Interviewer: A methionine on one of the target's helices sits among several side chains of a nanobody's CDR3 loop. The target is a YbaB/EbfC DNA-binding family protein from Nocardia.

Target sequence: MSDSDIHPEVQAALDAARDLRHKIADLRERIDAIRARRPSPSGAVIPEVDAMGRLTDLYLAPGTVDRFGCAELISEITAAIRESSADAARQYELLMDSDPWSEEPQAPEAARAEQVS

Starting nanobody: EVQLVESGGGLVQPGGSLRLSCAASGFTFSAYSMSWVRQAPGKGLEWIGRIRSDGSTKYNPSLKSLVTISRDNSKNTLYLQMNSLRAEDTATYYCALGGGGFNRLPLLYLFQKGYWGQGTTVTVSS

Computed backbone of the complex, before any changes:
């Protein structure tokens, strides 16, 4: 009912808020999709970790248990999880340092130039 | 889970100095960038700066001369040194998990996810 009487400044603020919510949801989806998989030095162990380095899966190549002693296998798993967590942290940082709000009027400048010519 | 606890806030006179601490747990602290943000009474969030795992820093240009961020990875602790404090620096100060630049999107995500502490209040008053 009162939407037809909305001041242009208020309408612009509402549109900006909707755009922001969409961008937040998109960022959340991308962070939630982070999976890092870095192999152990031998290549026999490949863990999967999420954005915070929490283990979500662990692959052991066939024969790995027979190939390594207990201490060596623990070392392989620990090294692979450390590398995978570091990779996940880097991916998280790339997303968190992005500036999806930096949409400057530059795109309208390009479109305006085309219209003039 | 991820826990961040700020401390070191309090009453300080204009021109004074203060060092805030943030104790981190529940994640591999040394692998992540950490940020400081603040919120003055009745104001929005203001990003102060961040420090990466390798110790490299980036600051809000308007605060760069007043603040220094450091970390001690062996103690899982993030620090904010503030000097030459002014009344306008009165705020609640929060540490946050992640780099978070000048834009608001990463900060809003952190608040939604709860990857920030309860805050420590700094009051600058004569």
């Amino acid at each position: 009912m009162s939407d037809s009487d909305i001041h242009p400044e208020v309408q612009a603020a509402l549109d900006a808020a909707r755009d922001l919510r969409h961008k937040i949801a998109d960022l959340r989806e991308r962070i939630d999709a982070i999976r890092a998989r870095r192999p152990s030095p031998s290549g026999a162990v490949i863990p999967e970790v999420d954005a915070m380095g929490r283990l979500t899966d662990l692959y052991l190549a066939p024969g790995t248990v027979d190939r390594f002693g207990c201490a060596e296998l623990i070392s392989e798993i620990t090294a692979a999880i450390r590398e995978s967590s570091a990779d996940a942290a880097r991916q998280y940082e790339l997303l968190m340092d992005s500036d999806p709000w930096s949409e400057e009027p530059q795109a309208p400048e390009a479109a305006r130039a085309e219209q003039v010519s | 889970e991820v826990q961040l606890v700020e401390s070191g806030g309090g009453l300080v006179q204009p021109g004074g100095s203060l060092r805030l601490s943030c104790a981190a747990s529940g994640f591999t602290f040394s692998a992540y960038s950490m940020s400081w943000v603040r919120q003055a009474p009745g104001k929005g969030l203001e990003w102060i700066g961040r420090i990466r795992s390798d110790g490299s820093t980036k600051y809000n240009p308007s605060l760069k001369s007043l603040v220094t961020i450091s970390r001690d990875n062996s103690k899982n602790t993030l620090y904010l040194q503030m000097n030459s404090l002014r009344a306008e620096d009165t705020a609640t100060y929060y540490c946050a998990l992640g780099g978070g630049g000048f834009n608001r999107l990463p900060l809003l995500y952190l608040f939604q996810k709860g990857y920030w502490g309860q805050g420590t209040t700094v009051t600058v008053s004569s």

How do the two meet?

Designer: That methionine is the target's M96, numbering sequentially along each chain with no antibody scheme. CDR3 also covers the target helix from L20 to I31, while CDR1 meets the target's M52, Y92 and E93, and CDR2 reaches its D97. Every structure and outcome here comes from computational prediction of the interface, and none is measured.

Interviewer: What does R104->E + P106->A do to the nanobody?

Designer: In CDR3, R104 rests on the target's W101 and P106 on its M96. The design scores level with the start, which stays. A106 keeps M96, E104 only grazes the target's L20, and the binder shifts, gaining a salt bridge from its K58 to the target's D99 while losing some packing. Gains and losses may cancel.

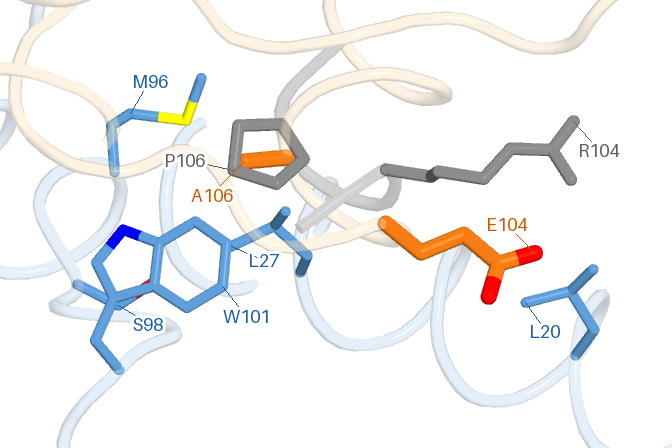
R104->E + P106->A near target L20, M96 and W101, with old side chains gray, new ones orange and target residues blue. Each close-up shows one of several predicted models, with close polar atoms joined by dashes; the text goes by what most predictions agree on, which may be fewer bonds.

Interviewer: And G98->K, in the same loop?

Designer: G98 just brushes the target's Y92. The prediction is about even, so glycine stays. The lysine forms a salt bridge with the target's D97, but the pose moves and the binder's R52 loses its own bridge there, apparently trading one for the other.

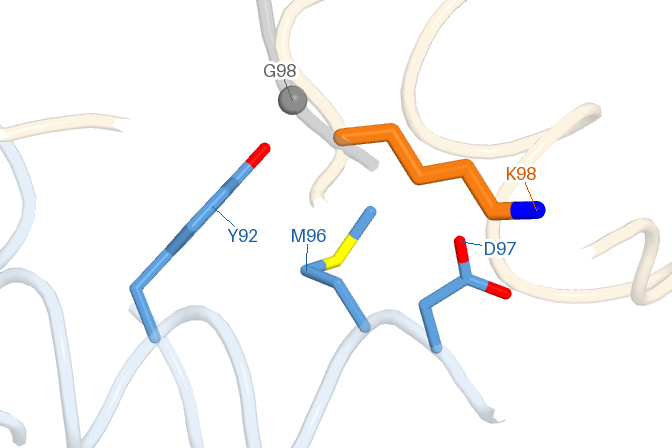
G98->K with target Y92, M96 and D97.

Interviewer: What about A31->R in CDR1?

Designer: A31 hardly reaches the target's A89. This design comes out ahead in the prediction and becomes the best design so far. Arginine lies along the target's S85, A86 and A89 and hydrogen-bonds to the backbone of R82. The longer side chain probably covers helix surface that alanine leaves bare.

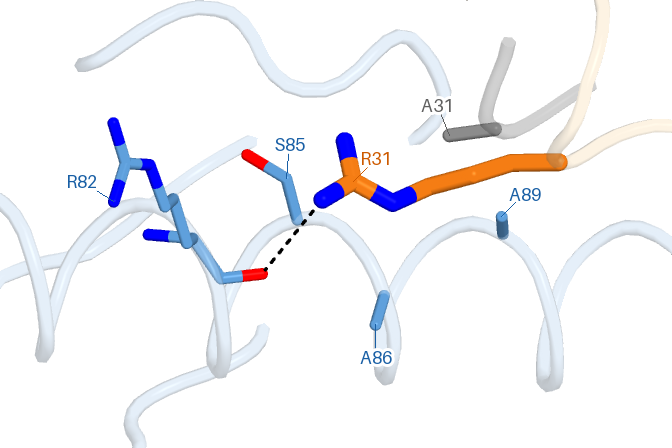
A31->R with target R82, S85, A86 and A89.

Interviewer: With R31 in place, how does G98->L fare?

Designer: It replaces the same glycine beside the target's Y92, and scores below the best design so far. Leucine only skims the target's M96, and as the binder shifts, its Y109 leaves M96 and its R31 leaves the target's S85. The bulk seems to disturb the fit without offering lysine's compensating salt bridge.

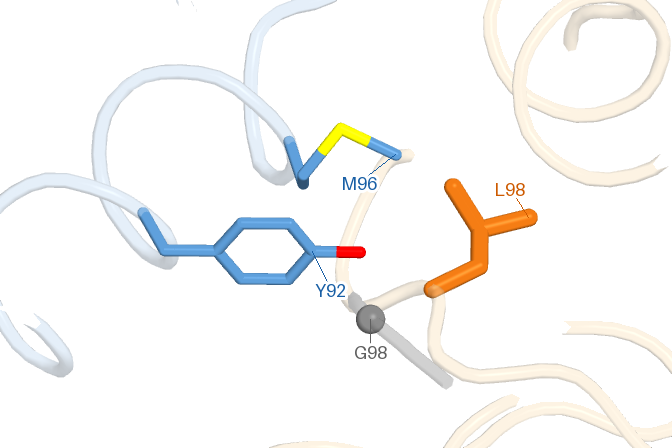
G98->L with target Y92 and M96.

Interviewer: What happens with S33->D?

Designer: S33, in CDR1, hydrogen-bonds to the target's E93 through both backbone and side chain. The mutant is a poorer predicted binder. Aspartate keeps the backbone bond but loses the other, and sets a negative charge beside the target's E93 and D97. Repulsion likely outweighs a new backbone bond from the binder's G99 to E93.

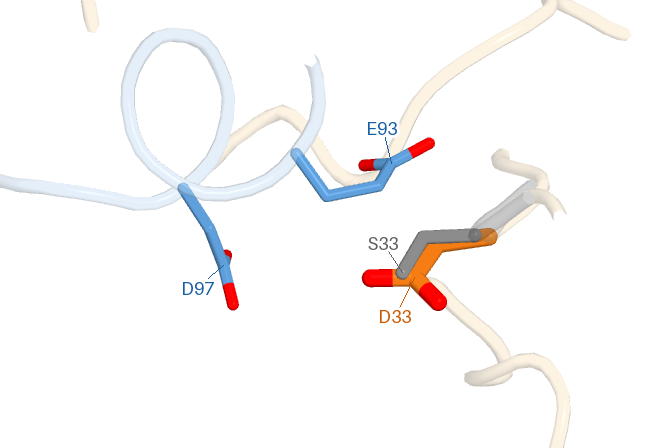
S33->D with target E93 and D97.

Interviewer: And P106->G + K113->R?

Designer: P106 sits on the target's M96, and K113, later in CDR3, is at the fringe of its D32. The design ties with the best design so far, and neither mutation is kept. Glycine gives up most of the M96 contact. Arginine leans on the target's R28 and pairs with D32, but nearby positive charge from the target's R28 and R54 may offset that.

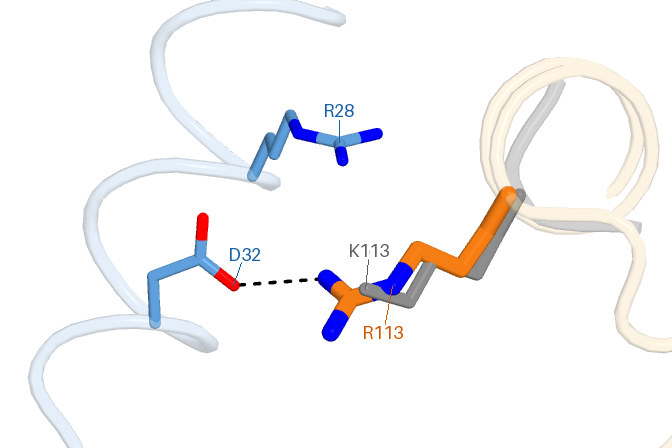
K113->R with target R28 and D32.

Interviewer: How about L97->M + P106->N?

Designer: L97, at the base of CDR3, touches the target's M52 and makes a backbone hydrogen bond to its Y92, while P106 touches M96. The pair comes out behind in the prediction. The pose shifts, yet those contacts survive, with added packing on Y92 and a hydrogen bond to M96's backbone. The contacts don't explain the drop, and neither mutation can be singled out.

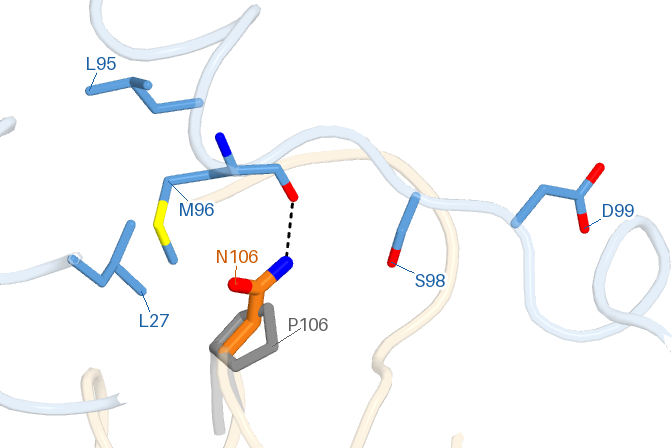
P106->N with target L27, L95, M96, S98 and D99.

Interviewer: What does L105->R do?

Designer: L105, in CDR3, nestles against the target's K23, I24, L27 and W101. The predicted standing is essentially unchanged, so leucine stays. In a shifted pose, arginine still meets K23 and I24, perhaps because its long carbon stem partly stands in for leucine.

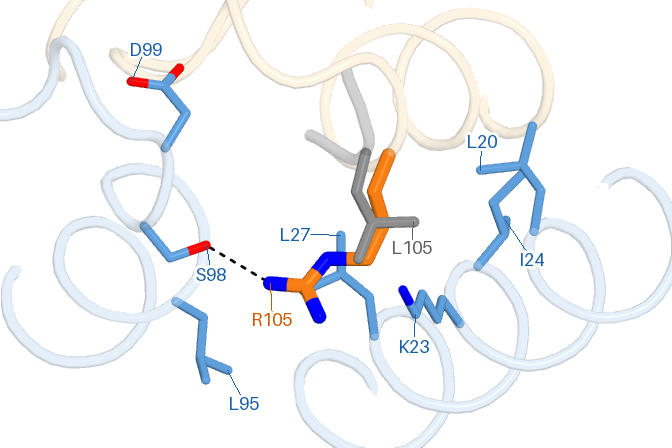
L105->R with target residues including K23, I24 and L27.

Interviewer: And G99->E?

Designer: This CDR3 glycine lightly touches the target's D97. The design scores far below the best design so far, and the binder cannot be placed reliably, so there are no new contacts to read. A larger, negative side chain plausibly crowds the loop and repels D97.

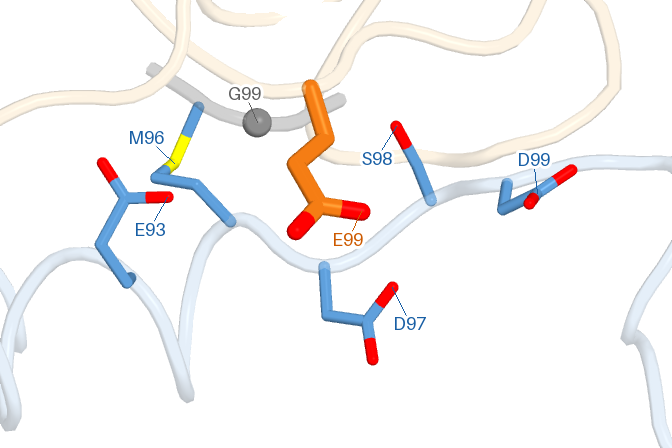
G99->E with target E93, M96, D97, S98 and D99.

Interviewer: What about K113->F?

Designer: The lysine makes only glancing contact with the target's D32. Phenylalanine gives a better predicted binder and is carried forward with R31. Its ring lies against the target's I24 and R28, and the binder's Y115 gains a hydrogen bond to the target's R54. It likely supplies nonpolar packing without the like-charge penalty arginine faces here.

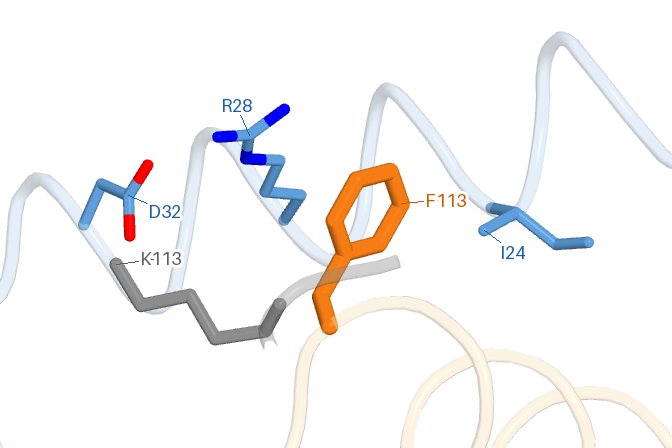
K113->F with target I24, R28 and D32.

Interviewer: How does R50->N in CDR2 compare?

Designer: In the best design so far, R50 has a salt bridge with the target's D97. The mutant scores below it. Asparagine holds no lasting contact and the pose moves, which suggests that this acidic target loop favors a long, positive partner.

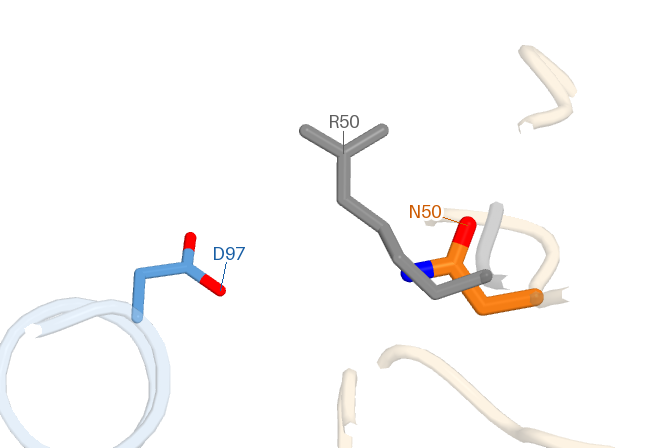
R50->N with target D97.

Interviewer: And G100->T + F102->G?

Designer: Both are marginal CDR3 contacts, G100 with the target's M96 and D97, and F102 with its E114 and Q115. The design comes out ahead in the prediction, so both mutations are kept. T100 still only brushes the same residues, and G102 has no stable partner. The pose shifts, possibly through a change in loop shape, but the contacts don't account for the gain, and the credit belongs to the pair.

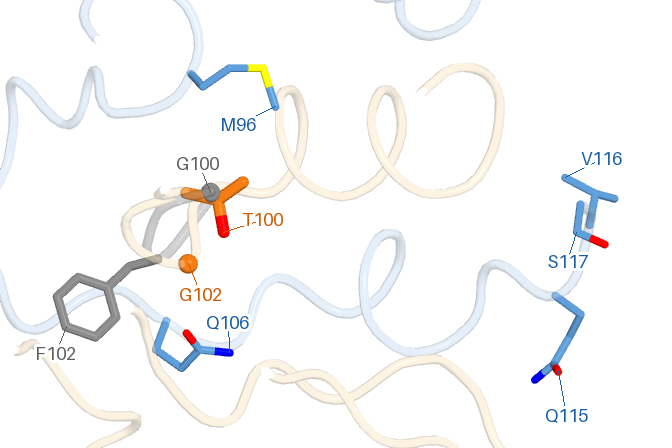
G100->T + F102->G with target residues including M96 and Q115.

Interviewer: What happens with L108->D?

Designer: L108, in CDR3, covers the target's L20 and I24. The result is a far poorer predicted binder. Aspartate finds no lasting contact, and the binder repositions: its Y109 slides from the target's L27 to L20 and I24, its P106 leaves M96, and its L97 loses the bond to Y92. A charge probably cannot settle on this greasy patch.

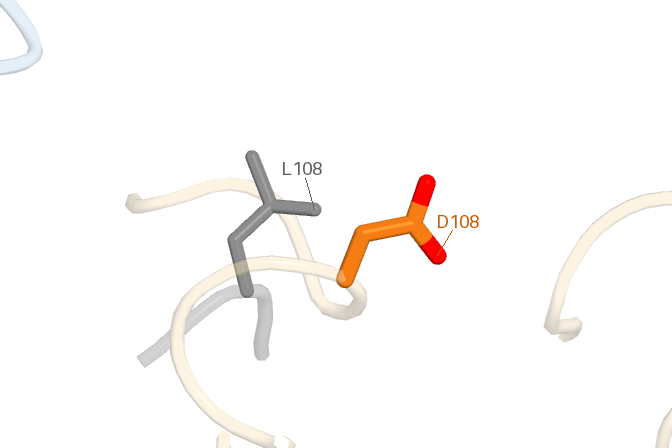
L108->D, with the old binder laid onto the new pose and no target residue close enough to draw.

Interviewer: And L108->N + F111->Y?

Designer: L108 again starts on the target's L20 and I24, while F111 has no consistent target contact. This design also falls far behind in the prediction. Neither new residue engages the target, and the shifted binder loses the same contacts with Y92, M96 and L27, despite new ones around the target's W101. Given the aspartate result, losing leucine is the likelier cause, though F111->Y is not seen alone.

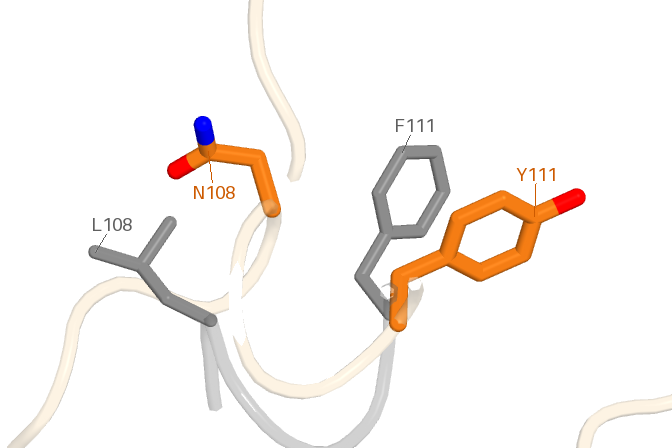
L108->N + F111->Y, with the old binder laid onto the new pose and no target residue within drawing range.

Interviewer: What about G98->D?

Designer: G98 still grazes the target's Y92. Aspartate scores far below the best design so far, with no trustworthy binding arrangement. Since lysine is tolerated here and leucine is poorer, charge may matter as well as space, with the target's acidic D97 within reach.

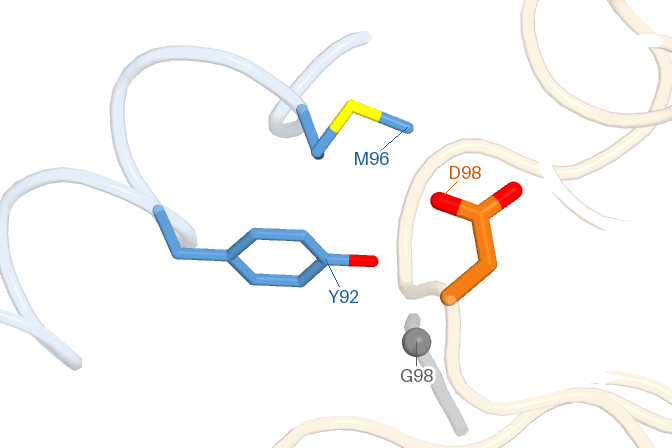
G98->D with target Y92 and M96.

Interviewer: How does R31->I fare?

Designer: R31 now lies on the target's S85, A86 and A89, close to the like charge of R82. Isoleucine scores about level, so arginine stays. It keeps S85 and A89, suggesting that the advantage over alanine owes more to covering the helix than to charge.

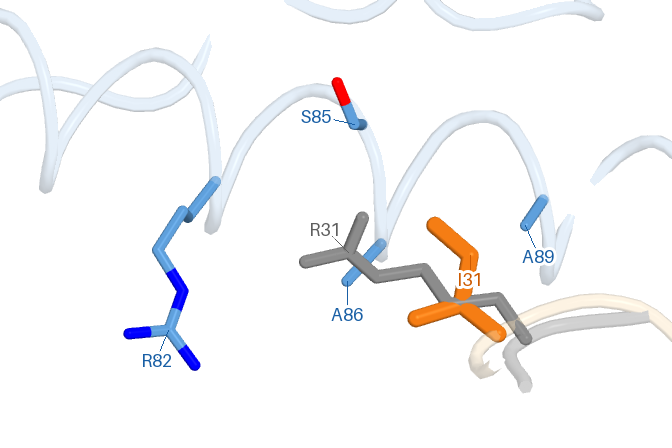
R31->I with target R82, S85, A86 and A89.

Interviewer: And its neighbor, Y32->K?

Designer: Y32 fits among the target's M52, A89 and Y92 and hydrogen-bonds to the backbone of A51. The mutant is a much poorer predicted binder. Lysine scarcely reaches A51 and M52, the pose shifts, and the binder's R31 loses the target's A86 while its L97 loses the bond to Y92. A flexible, charged chain probably cannot replace a ring that both fills space and positions a hydroxyl.

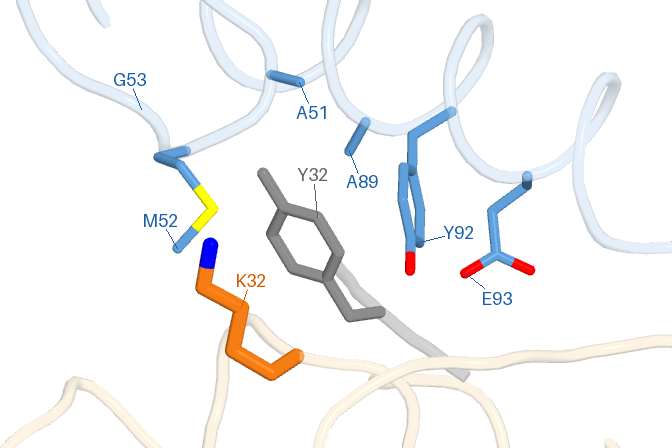
Y32->K with target residues including A51, M52, A89 and Y92.

Interviewer: Which design ranks highest overall?

Designer: The one carrying A31->R + G100->T + F102->G + K113->F. It scores far above the start, although its predicted interface is only moderately confident.

Its sequence: EVQLVESGGGLVQPGGSLRLSCAASGFTFSRYSMSWVRQAPGKGLEWIGRIRSDGSTKYNPSLKSLVTISRDNSKNTLYLQMNSLRAEDTATYYCALGGTGGNRLPLLYLFQFGYWGQGTTVTVSS

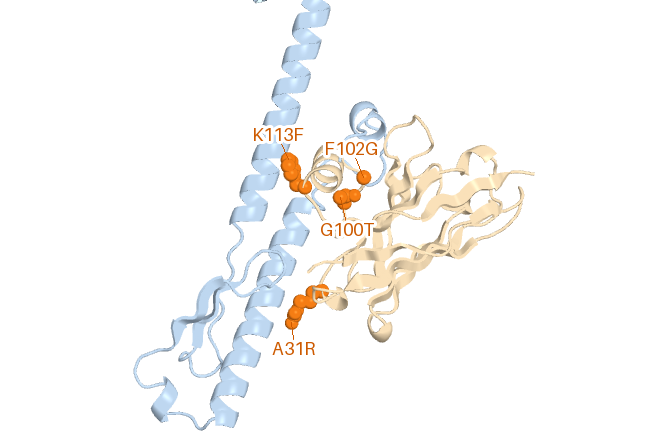
The whole final complex, with the target pale blue, the binder pale orange and side chains that differ from the start as orange spheres.

Interviewer: So what does this target want from a binder?

Designer: The predictions favor nonpolar side chains against the target's L20 to I31 helix and M96. That means leucine at binder position 108 and phenylalanine at 113, alongside Y109 and L110, whose roles are inferred from contacts alone. Position 105 is more forgiving. In CDR1 they favor tyrosine at 32, a small neutral hydrogen-bonding residue at 33, and something larger than alanine at 31.

The target's acidic D97 and D99 suit positive partners, supplied by the binder's R50, R52 and K58. In CDR3, the predictions favor keeping glycine at 98 and 99 and taking T100 and G102 together. They disfavor acidic residues at binder positions 33, 98 and 99, leucine at 98, a polar replacement for L108, and giving up R50's salt bridge or Y32's ring.